The target is a Caspase family p20 domain-containing protein from Daphnia.

Target sequence: MNFEKFNGNIVGQRIGSEKDVIHLDQLLQQLGYKVIIKSDLTWMEMNDELESFTKSEDHIVADSVIVAVMSHGKSGTHDEGTLIYTKDCKFFSSEDLLRRFNNLNCPLLKGKPKIFFFQFCRGDNIDIGHRVSPIIFQSGRTVTDGNPVPTSPTEIERSYGDMLITYSTLPGYVSYREESEGTWFIKALSLTFMRDAHECHVDRLLQIVDEQIRHWTGTKNGKQTLEIIKRGFNRKFYFNPGLWK

Starting nanobody, numbered sequentially like the target: EVQLVESGGGLVQAGDSLRLSCTASGRLSRRDGIAWFRQAPGKEREFVSVIIPIILFTDYADSVRGRFSISADSAKNTVYLQMNSLKPEDTAVYYCAVLRPENYLEYYDPNKYDHWGQGTQVTVSS

Modelled complex:
């Protein structure tokens, strides 16, 4: 899903976002995925597309899914995650999106890798970095015990599993986009995956993507760091690219 | 071995257009790209443009963005550089080079290339 044009003048057009769509579409086809592209959806259209996609019987024969969302964003509450702008300048919660793919709400994808690429800002902060001397620090461990929660004696599957979630930036921080080349995240992802997907599992690929972005500097000496989250994603997952030689 | 041959250079007036061609022979992988560099007298080679056809990736140096356009014809193993609105400062020898996948993220760095064409002269008079 890509959001470039927005109703009214509340938020600006995401010029260059079509580059991200092209690069990601070509990448995912080279990785053997059937690609479905949706652009400039209203909140209701996005809701309906997610409802339809999560119930699709195509998932019965699928090995994995990738969901990419590219838009403007802003900080939500802890329970909302990041708020994704829709075409009508309404907000779709990133946590509400992820919940639709959990084991309860999407049983057809239970036990299958679910990979999410989120390209949007998560606030207005610019990471200006620090000039570093090597600092060796040992984090003190502060452990807070949760209260024990009684569980049923029957086998119950946990709500989340097999999810790998990548945000293009940290909570509260901006995500860089170039009008000519698209976003830093999709550029680095596309080039890295095309280089290394035949040899590396997805966790390693995303580490390399973040390491490449580490070397780039934006406006006001701003830096960008990926946030990579696993929710019960415990297996080494390899893409199946074709023979590229 | 891969061999690259540039063509289409010449002498033109400011504001004119030229189209350069880079034809590859030999072993290019489907993931290989082609980059254009240029070298003016007394200067180092500088990045001009790149294409990675398999993912439709292109990029341009800021000095040529909006004036130059790169494209590929896979059937002919040829990459084109369309140069519009030429300026005297575009005067240089233009080289194409093979971009290998291991150097995808460093496509702007001439030191990351080991397979170059012979070059073609472009001269833009005022």
């Amino acid at each position: 899903m890509n959001f470039e044009k927005f109703n009214g003048n509340i938020v600006g057009q995401r010029i260059g976002s079509e580059k991200d769509v092209i690069h990601l579409d070509q990448l995912l086809q080279q990785l053997g995925y059937k690609v479905i592209i949706k652009s400039d959806l209203t909140w209701m259209e996005m809701n309906d597309e997610l409802e339809s996609f999560t119930k699709s019987e195509d998932h019965i024969v699928a090995d994995s899914v990738i969901v990419a969302v590219m838009s403007h964003g802003k900080s939500g509450t802890h329970d909302e995650g990041t708020l994704i702008y829709t075409k009508d300048c309404k907000f779709f919660s990133s946590e509400d999106l992820l919940r639709r793919f959990n084991n309860l709400n999407c049983p057809l994808l239970k036990g299958k890798p679910k990979i999410f690429f989120f390209q949007f800002c998560r606030g207005d902060n610019i990471d200006i970095g620090h000039r570093v001397s090597p600092i060796i620090f040992q984090s003190g461990r502060t452990v807070t015990d949760g209260n024990p929660v009684p569980t049923s004696p029957t086998e119950i599957e946990r709500s989340y599993g097999d999810m790998l979630i990548t945000y293009s930036t940290l909570p509260g921080y901006v995500s860089y986009r170039e009008e000519s080349e698209g976003t830093w995240f999709i550029k680095a992802l596309s080039l890295t995956f095309m280089r290394d997907a035949h040899e590396c599992h997805v966790d390693r690929l995303l580490q390399i993507v973040d390491e490449q972005i580490r070397h780039w500097t934006g406006t006001k000496n701003g830096k960008q760091t990926l946030e990579i989250i696993k929710r019960g994603f415990n297996r080494k997952f390899y893409f199946n690219p074709g023979l590229w030689k | 071995e891969v061999q690259l041959v540039e063509s289409g250079g010449g002498l033109v007036q400011a504001g004119d257009s030229l189209r350069l061609s880079c034809t590859a022979s030999g072993r290019l992988s489907r993931r290989d790209g082609i980059a254009w560099f240029r070298q003016a007298p007394g200067k180092e080679r500088e990045f001009v443009s790149v294409i990675i056809p398999i993912i439709l990736f292109t990029d341009y140096a800021d000095s040529v963005r909006g004036r130059f356009s790169i494209s590929a014809d896979s059937a002919k193993n040829t990459v084109y550089l369309q140069m519009n609105s030429l300026k005297p400062e575009d005067t240089a020898v233009y080289y194409c080079a093979v971009l290998r996948p291991e150097n995808y993220l460093e496509y702007y760095d001439p030191n990351k290339y080991d397979h170059w064409g012979q070059g073609t002269q472009v001269t833009v008079s005022s």

Every structure and binding effect here is a computer prediction rather than a measurement.

Problem: What is the expected affinity change with P101T and E102I, both in the binder's CDR3?

Solution: A large decrease. P101 rests against the target's R195, which E102 only grazes. The candidate has no reliable pose, so neither change can be singled out.

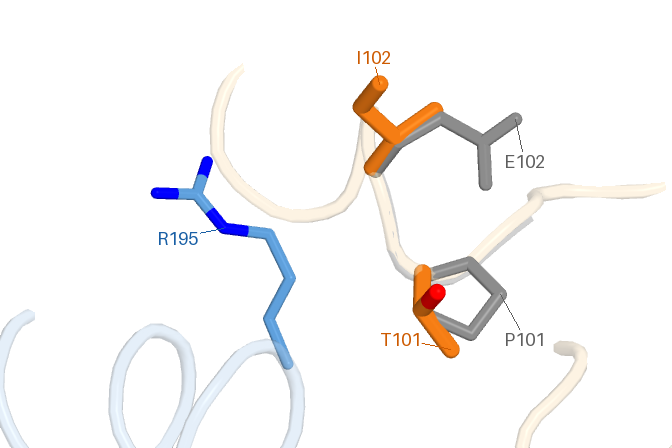
P101T and E102I overlaid on the earlier pose by target R195, with old side chains gray, new ones orange and the target blue. Only one of the repeated predictions is pictured each time, with dashes for its possible hydrogen bonds; a bond that most other predictions lack is treated as absent in the text.

Problem: Is L105F, in CDR3, predicted to retain, exceed or fall short of the running best's binding?

Solution: It exceeds it and becomes the running best. Leucine touches target L191 and Q212. Phenylalanine keeps both and adds A188, T192, R195 and W216, suggesting that the ring fills space leucine leaves empty.

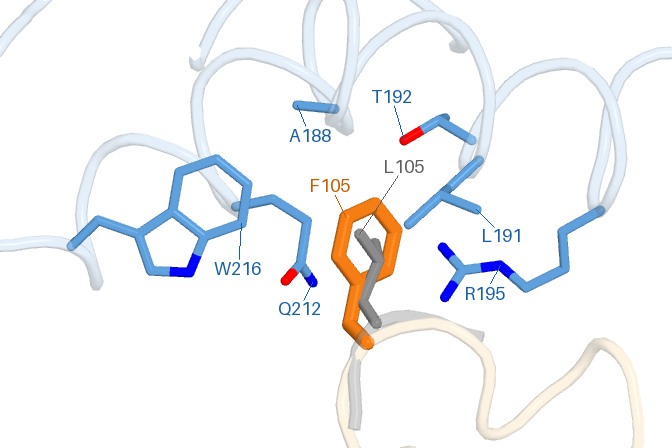
L105F among target A188, L191, T192, R195, Q212 and W216.

Problem: May I ask whether I55L, in CDR2, is bad news for predicted binding?

Solution: Yes, very bad. Isoleucine sits against target Q26, L27, S190 and M194. Leucine differs only in its branching, yet no dependable pose emerges, and the contacts don't say why.

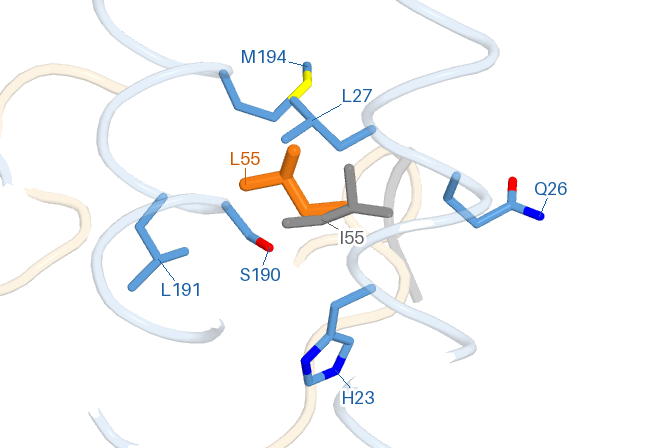
I55L overlaid on the earlier pose near target Q26, L27, S190 and M194.

Problem: Is D59K, in CDR2, expected to bind less well than the running best?

Solution: Yes, much weaker binding is predicted. D59 lies close to the like-charged target E181, so lysine looks promising on paper. But it finds no lasting partner, while binder R30 loses target L243 and binder I55 loses target S190.

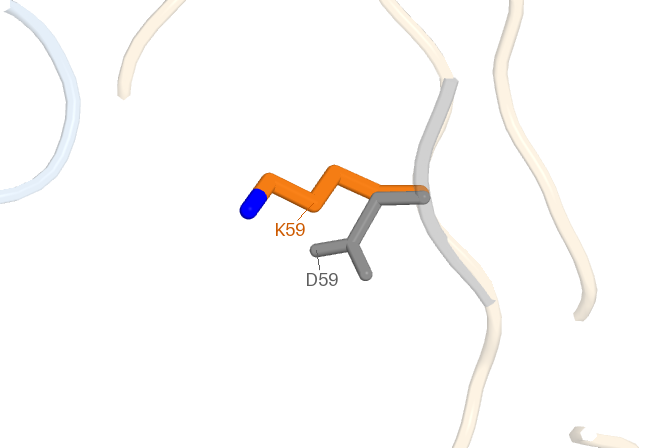
D59K, with the old binder overlaid on the new pose and no target residue close enough to draw.

Problem: Is Y104R, in CDR3, expected to keep, gain or lose binding?

Solution: It likely loses a great deal. Tyrosine lies against L191, M194 and R195 on a target helix. The binder now docks differently, with arginine forming salt bridges to target E80 and D96. A charged side chain apparently cannot replace the ring at the original site.

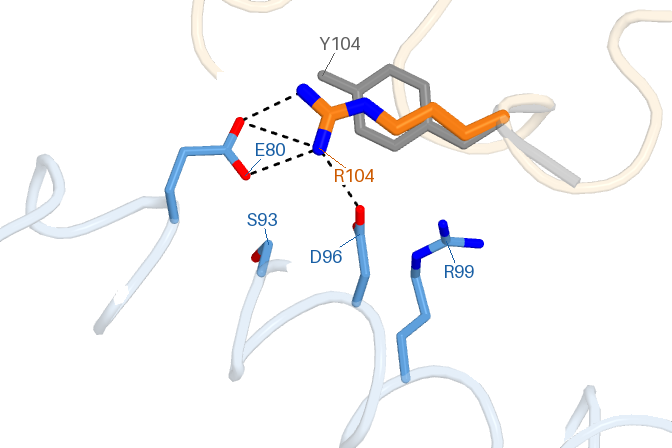
Y104R near target E80 and D96, with the old binder overlaid on the new pose.

Problem: Quick question: do R30Q in CDR1 and L56F in CDR2 improve modelled binding?

Solution: No, it stays about the same, and neither is kept. Glutamine gives up arginine's hydrogen bond to the target's L243 backbone. Phenylalanine keeps leucine's contacts with target I22 and Q26, and its backbone gains a hydrogen bond to H23. The changes may cancel, or both may matter little.

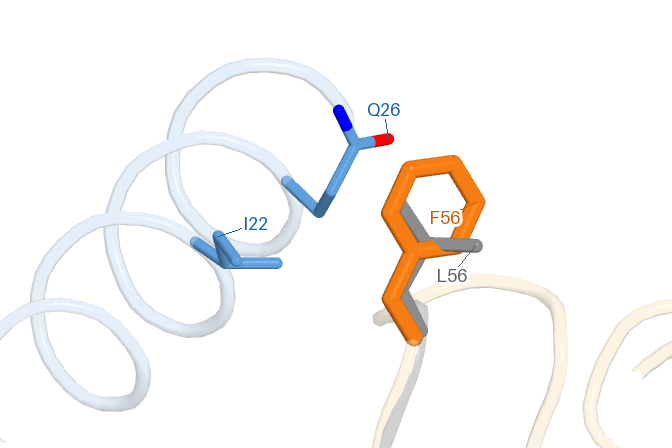
L56F beside target I22 and Q26.

Problem: What affinity change is expected from D59S, in CDR2?

Solution: An increase, making this the running best. Serine replaces the charge clash with a hydrogen bond to target E181. Given lysine's result, a short, neutral donor seems to suit this spot better than either charged residue.

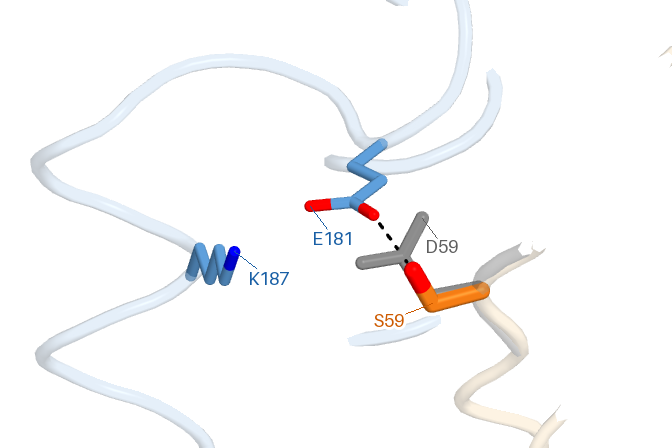
D59S beside target E181 and K187.

Problem: With R31I in CDR1 and Y104M in CDR3, does predicted binding match, exceed or fall short of the running best?

Solution: It falls far short. R31 hydrogen-bonds to the backbone of target M194 and R195 and leans on M194 and W244; isoleucine keeps only the M194 contact. Methionine at 104 holds target L191 and R195 but loses M194. Either change could be responsible.

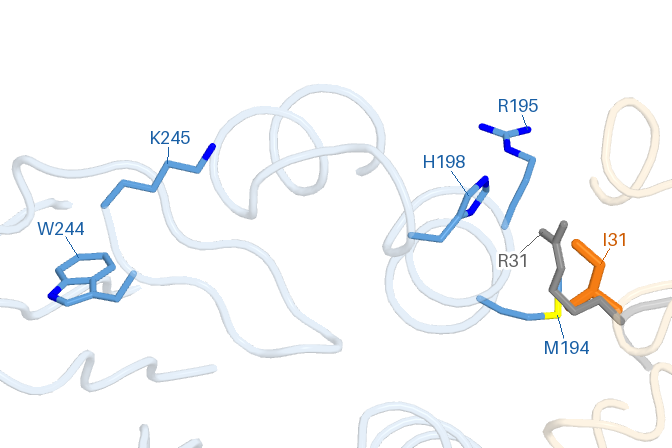
R31I near target M194, R195 and W244.

Problem: If you don't mind my asking, is F105Q, in CDR3, bad news for computed binding?

Solution: Yes, it is. Glutamine hydrogen-bonds to target T192 and R195 and still touches Q212, but gives up A188, L191 and W216. The new polar bonds apparently don't repay the lost hydrophobic packing.

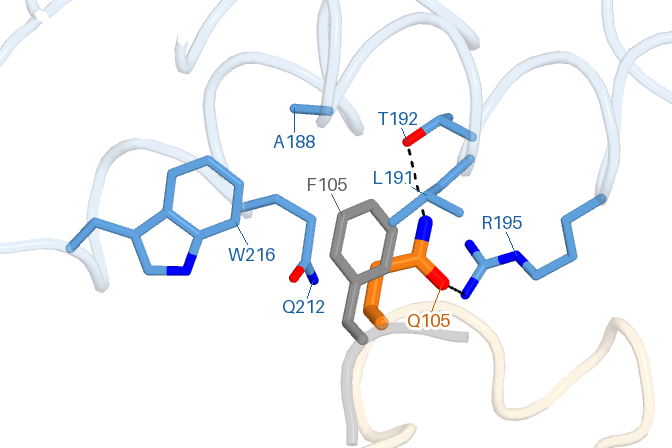
F105Q among target A188, L191, T192, R195, Q212 and W216.

Problem: Would one anticipate that I52K and I54E, both in CDR2, weaken modelled binding?

Solution: Yes, greatly. I54 rests on target Q30 and M194, while I52 just brushes L191. No reliable pose remains. Charges beside this largely hydrophobic patch are a plausible cause, though their separate effects are unknown.

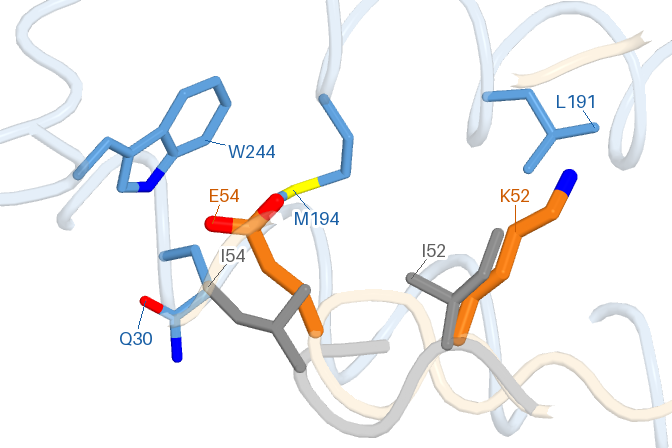
I52K and I54E overlaid on the earlier pose near target Q30, L191 and M194.

Problem: Should we expect F105W, in CDR3, to keep, gain or lose binding?

Solution: Expect a large loss. The pose shifts, and tryptophan holds no stable contact with the target. The space between target L191 and W216 probably fits phenylalanine but not a double ring.

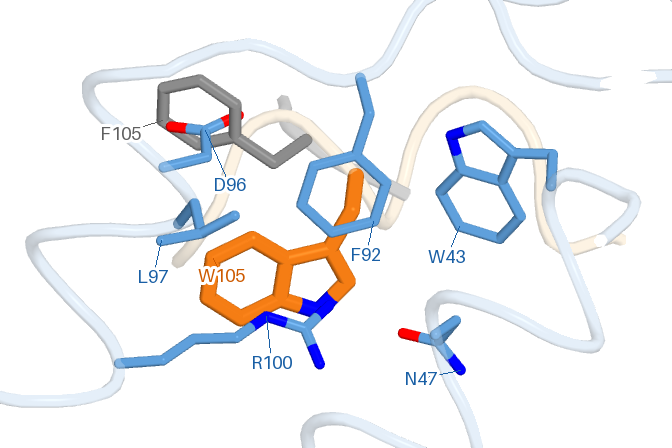
F105W near target W43, F92 and L97, with the old binder overlaid on the new pose.

Problem: Quick one: does Y104N, in CDR3, make predicted binding better?

Solution: No, it is far worse. Asparagine touches target L191 and hydrogen-bonds to its backbone, but lets go of M194 and R195. Tyrosine's broad face seems to matter more than an added hydrogen bond.

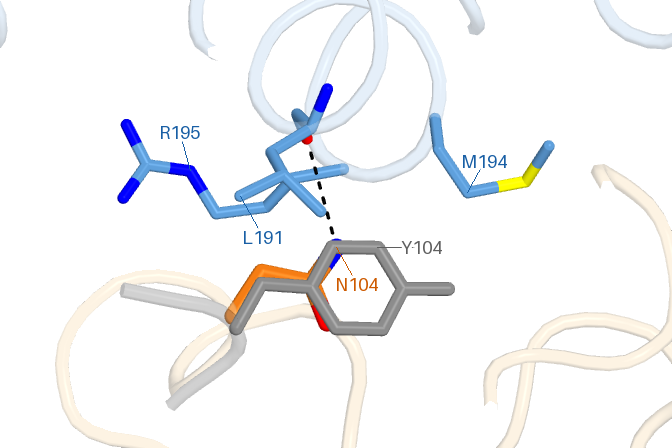
Y104N beside target L191, M194 and R195.

Problem: What is the expected affinity change for R30H, in CDR1?

Solution: None to speak of, so arginine stays. It hydrogen-bonds to the target's Q30 and L243 backbone, whereas histidine leans on W244 instead. Those bonds appear dispensable.

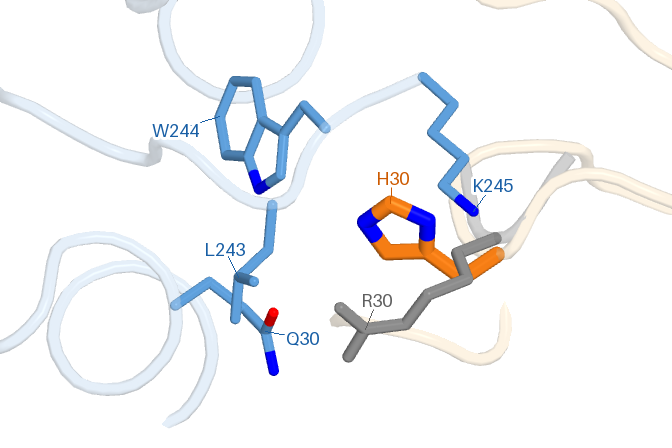
R30H near target Q30, L243 and W244.

Problem: Is R31T, in CDR1, predicted to retain, exceed or fall short of the running best's binding?

Solution: It falls far short, with no trustworthy pose. Threonine is probably too short to reproduce arginine's bonds to the target's M194 and R195 backbone or its contact with W244.

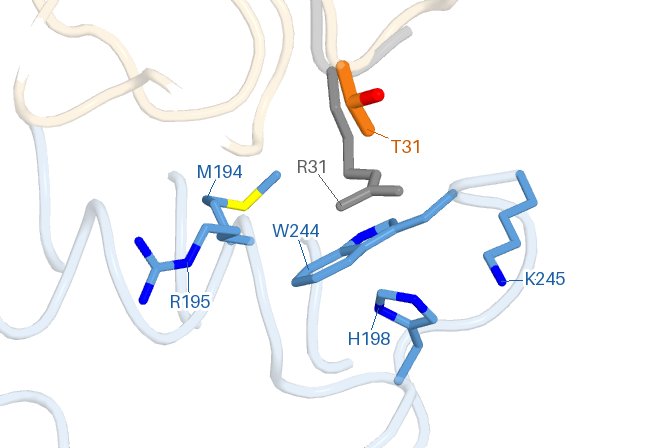
R31T overlaid on the earlier pose near target M194, R195 and W244.

Problem: May I ask whether R31M, in CDR1, is bad news for modelled binding?

Solution: Yes, it's bad news. Methionine preserves the packing on target M194 and W244 but cannot donate arginine's hydrogen bonds, and binder Y104 slips off M194. Beside threonine's larger loss, this suggests that both length and the polar tip count.

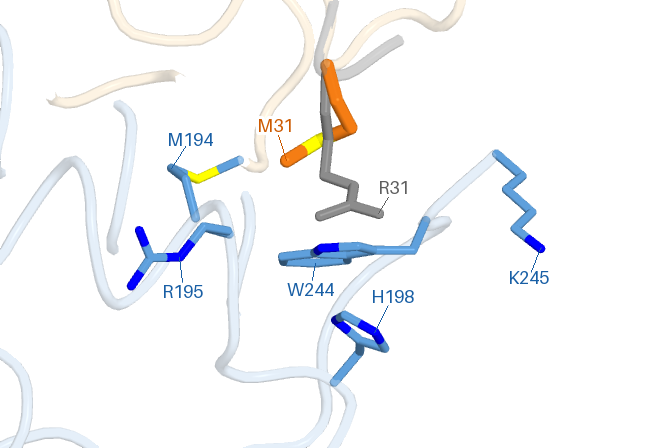
R31M near target M194, R195 and W244.

Problem: Would one expect F57L, in CDR2, to bind less well than the running best?

Solution: Yes, weaker binding is predicted. Phenylalanine spans target H23, K187 and L191, while leucine misses K187. The ring's reach seems important, since new bonds from binder Y60 and R65 to target E181 don't compensate.

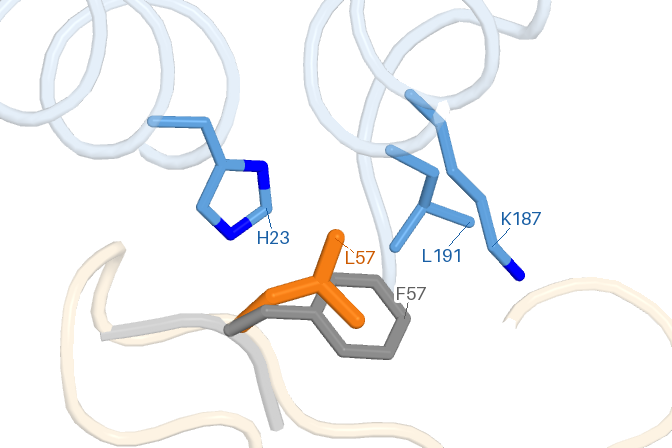
F57L among target H23, K187 and L191.

Problem: Are I55L in CDR2 and Y107E in CDR3 together expected to keep, gain or lose binding?

Solution: They likely gain, and both are kept. Leucine retains isoleucine's contacts with target Q26, L27, S190 and M194 and adds L191. Glutamate drops tyrosine's hydrogen bonds to target E181 and K187 and finds no regular partner. I55L did very badly without D59S and Y107E, so context seems to matter, and neither change can take the credit alone.

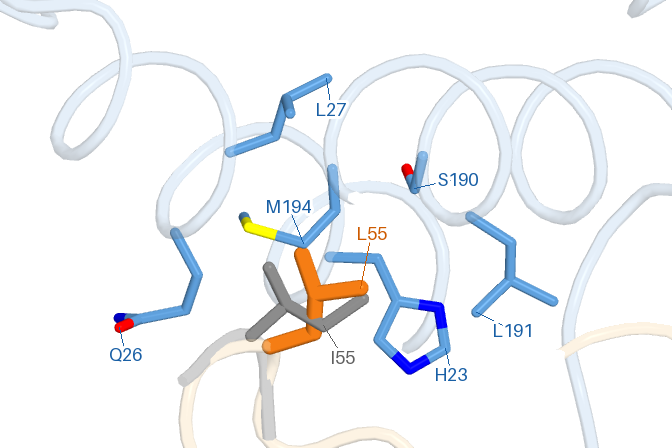
I55L among target Q26, L27, S190, L191 and M194.

The overall best carries I55L, D59S, L105F and Y107E. It is predicted to bind far better than the starting nanobody, with a confidently modelled interface.

Final sequence: EVQLVESGGGLVQAGDSLRLSCTASGRLSRRDGIAWFRQAPGKEREFVSVIIPILLFTSYADSVRGRFSISADSAKNTVYLQMNSLKPEDTAVYYCAVLRPENYFEEYDPNKYDHWGQGTQVTVSS

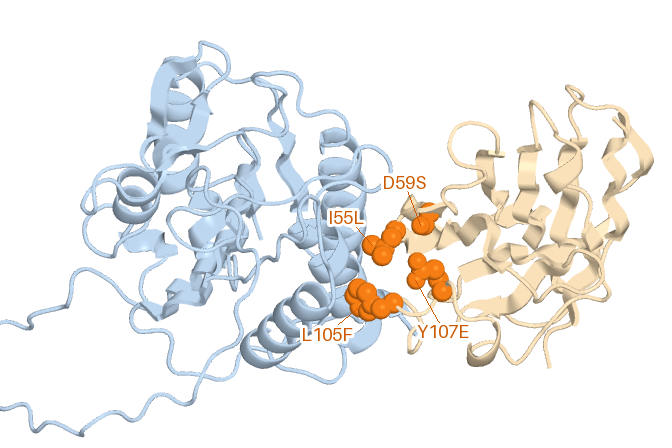
The final complex, with the target pale blue, the binder pale orange and changed side chains as orange spheres.

The predictions favor a binder that covers the target's helical surface around L191, M194 and R195 with well-fitted aromatic and hydrophobic side chains. On the binder, that means tyrosine at 104, phenylalanine at 57, and phenylalanine at 105 reaching toward target W216. Binder positions 54 to 56 lay hydrophobic side chains against the target's I22 to Q30 stretch, with the choice at 55 depending on context.

For polar contacts, the predictions favor arginine at binder position 31, bonding to the target's M194 and R195 backbone, and serine at 59, facing target E181. Binder position 30 appears tolerant, and the tyrosine at 107 can be given up, at least alongside L55. The predictions disfavor trading the rings at 57, 104 or 105 for smaller or polar residues, enlarging 105 to tryptophan, shortening 31, putting aspartate or lysine at 59, charging 52 and 54 together, and pairing P101T with E102I.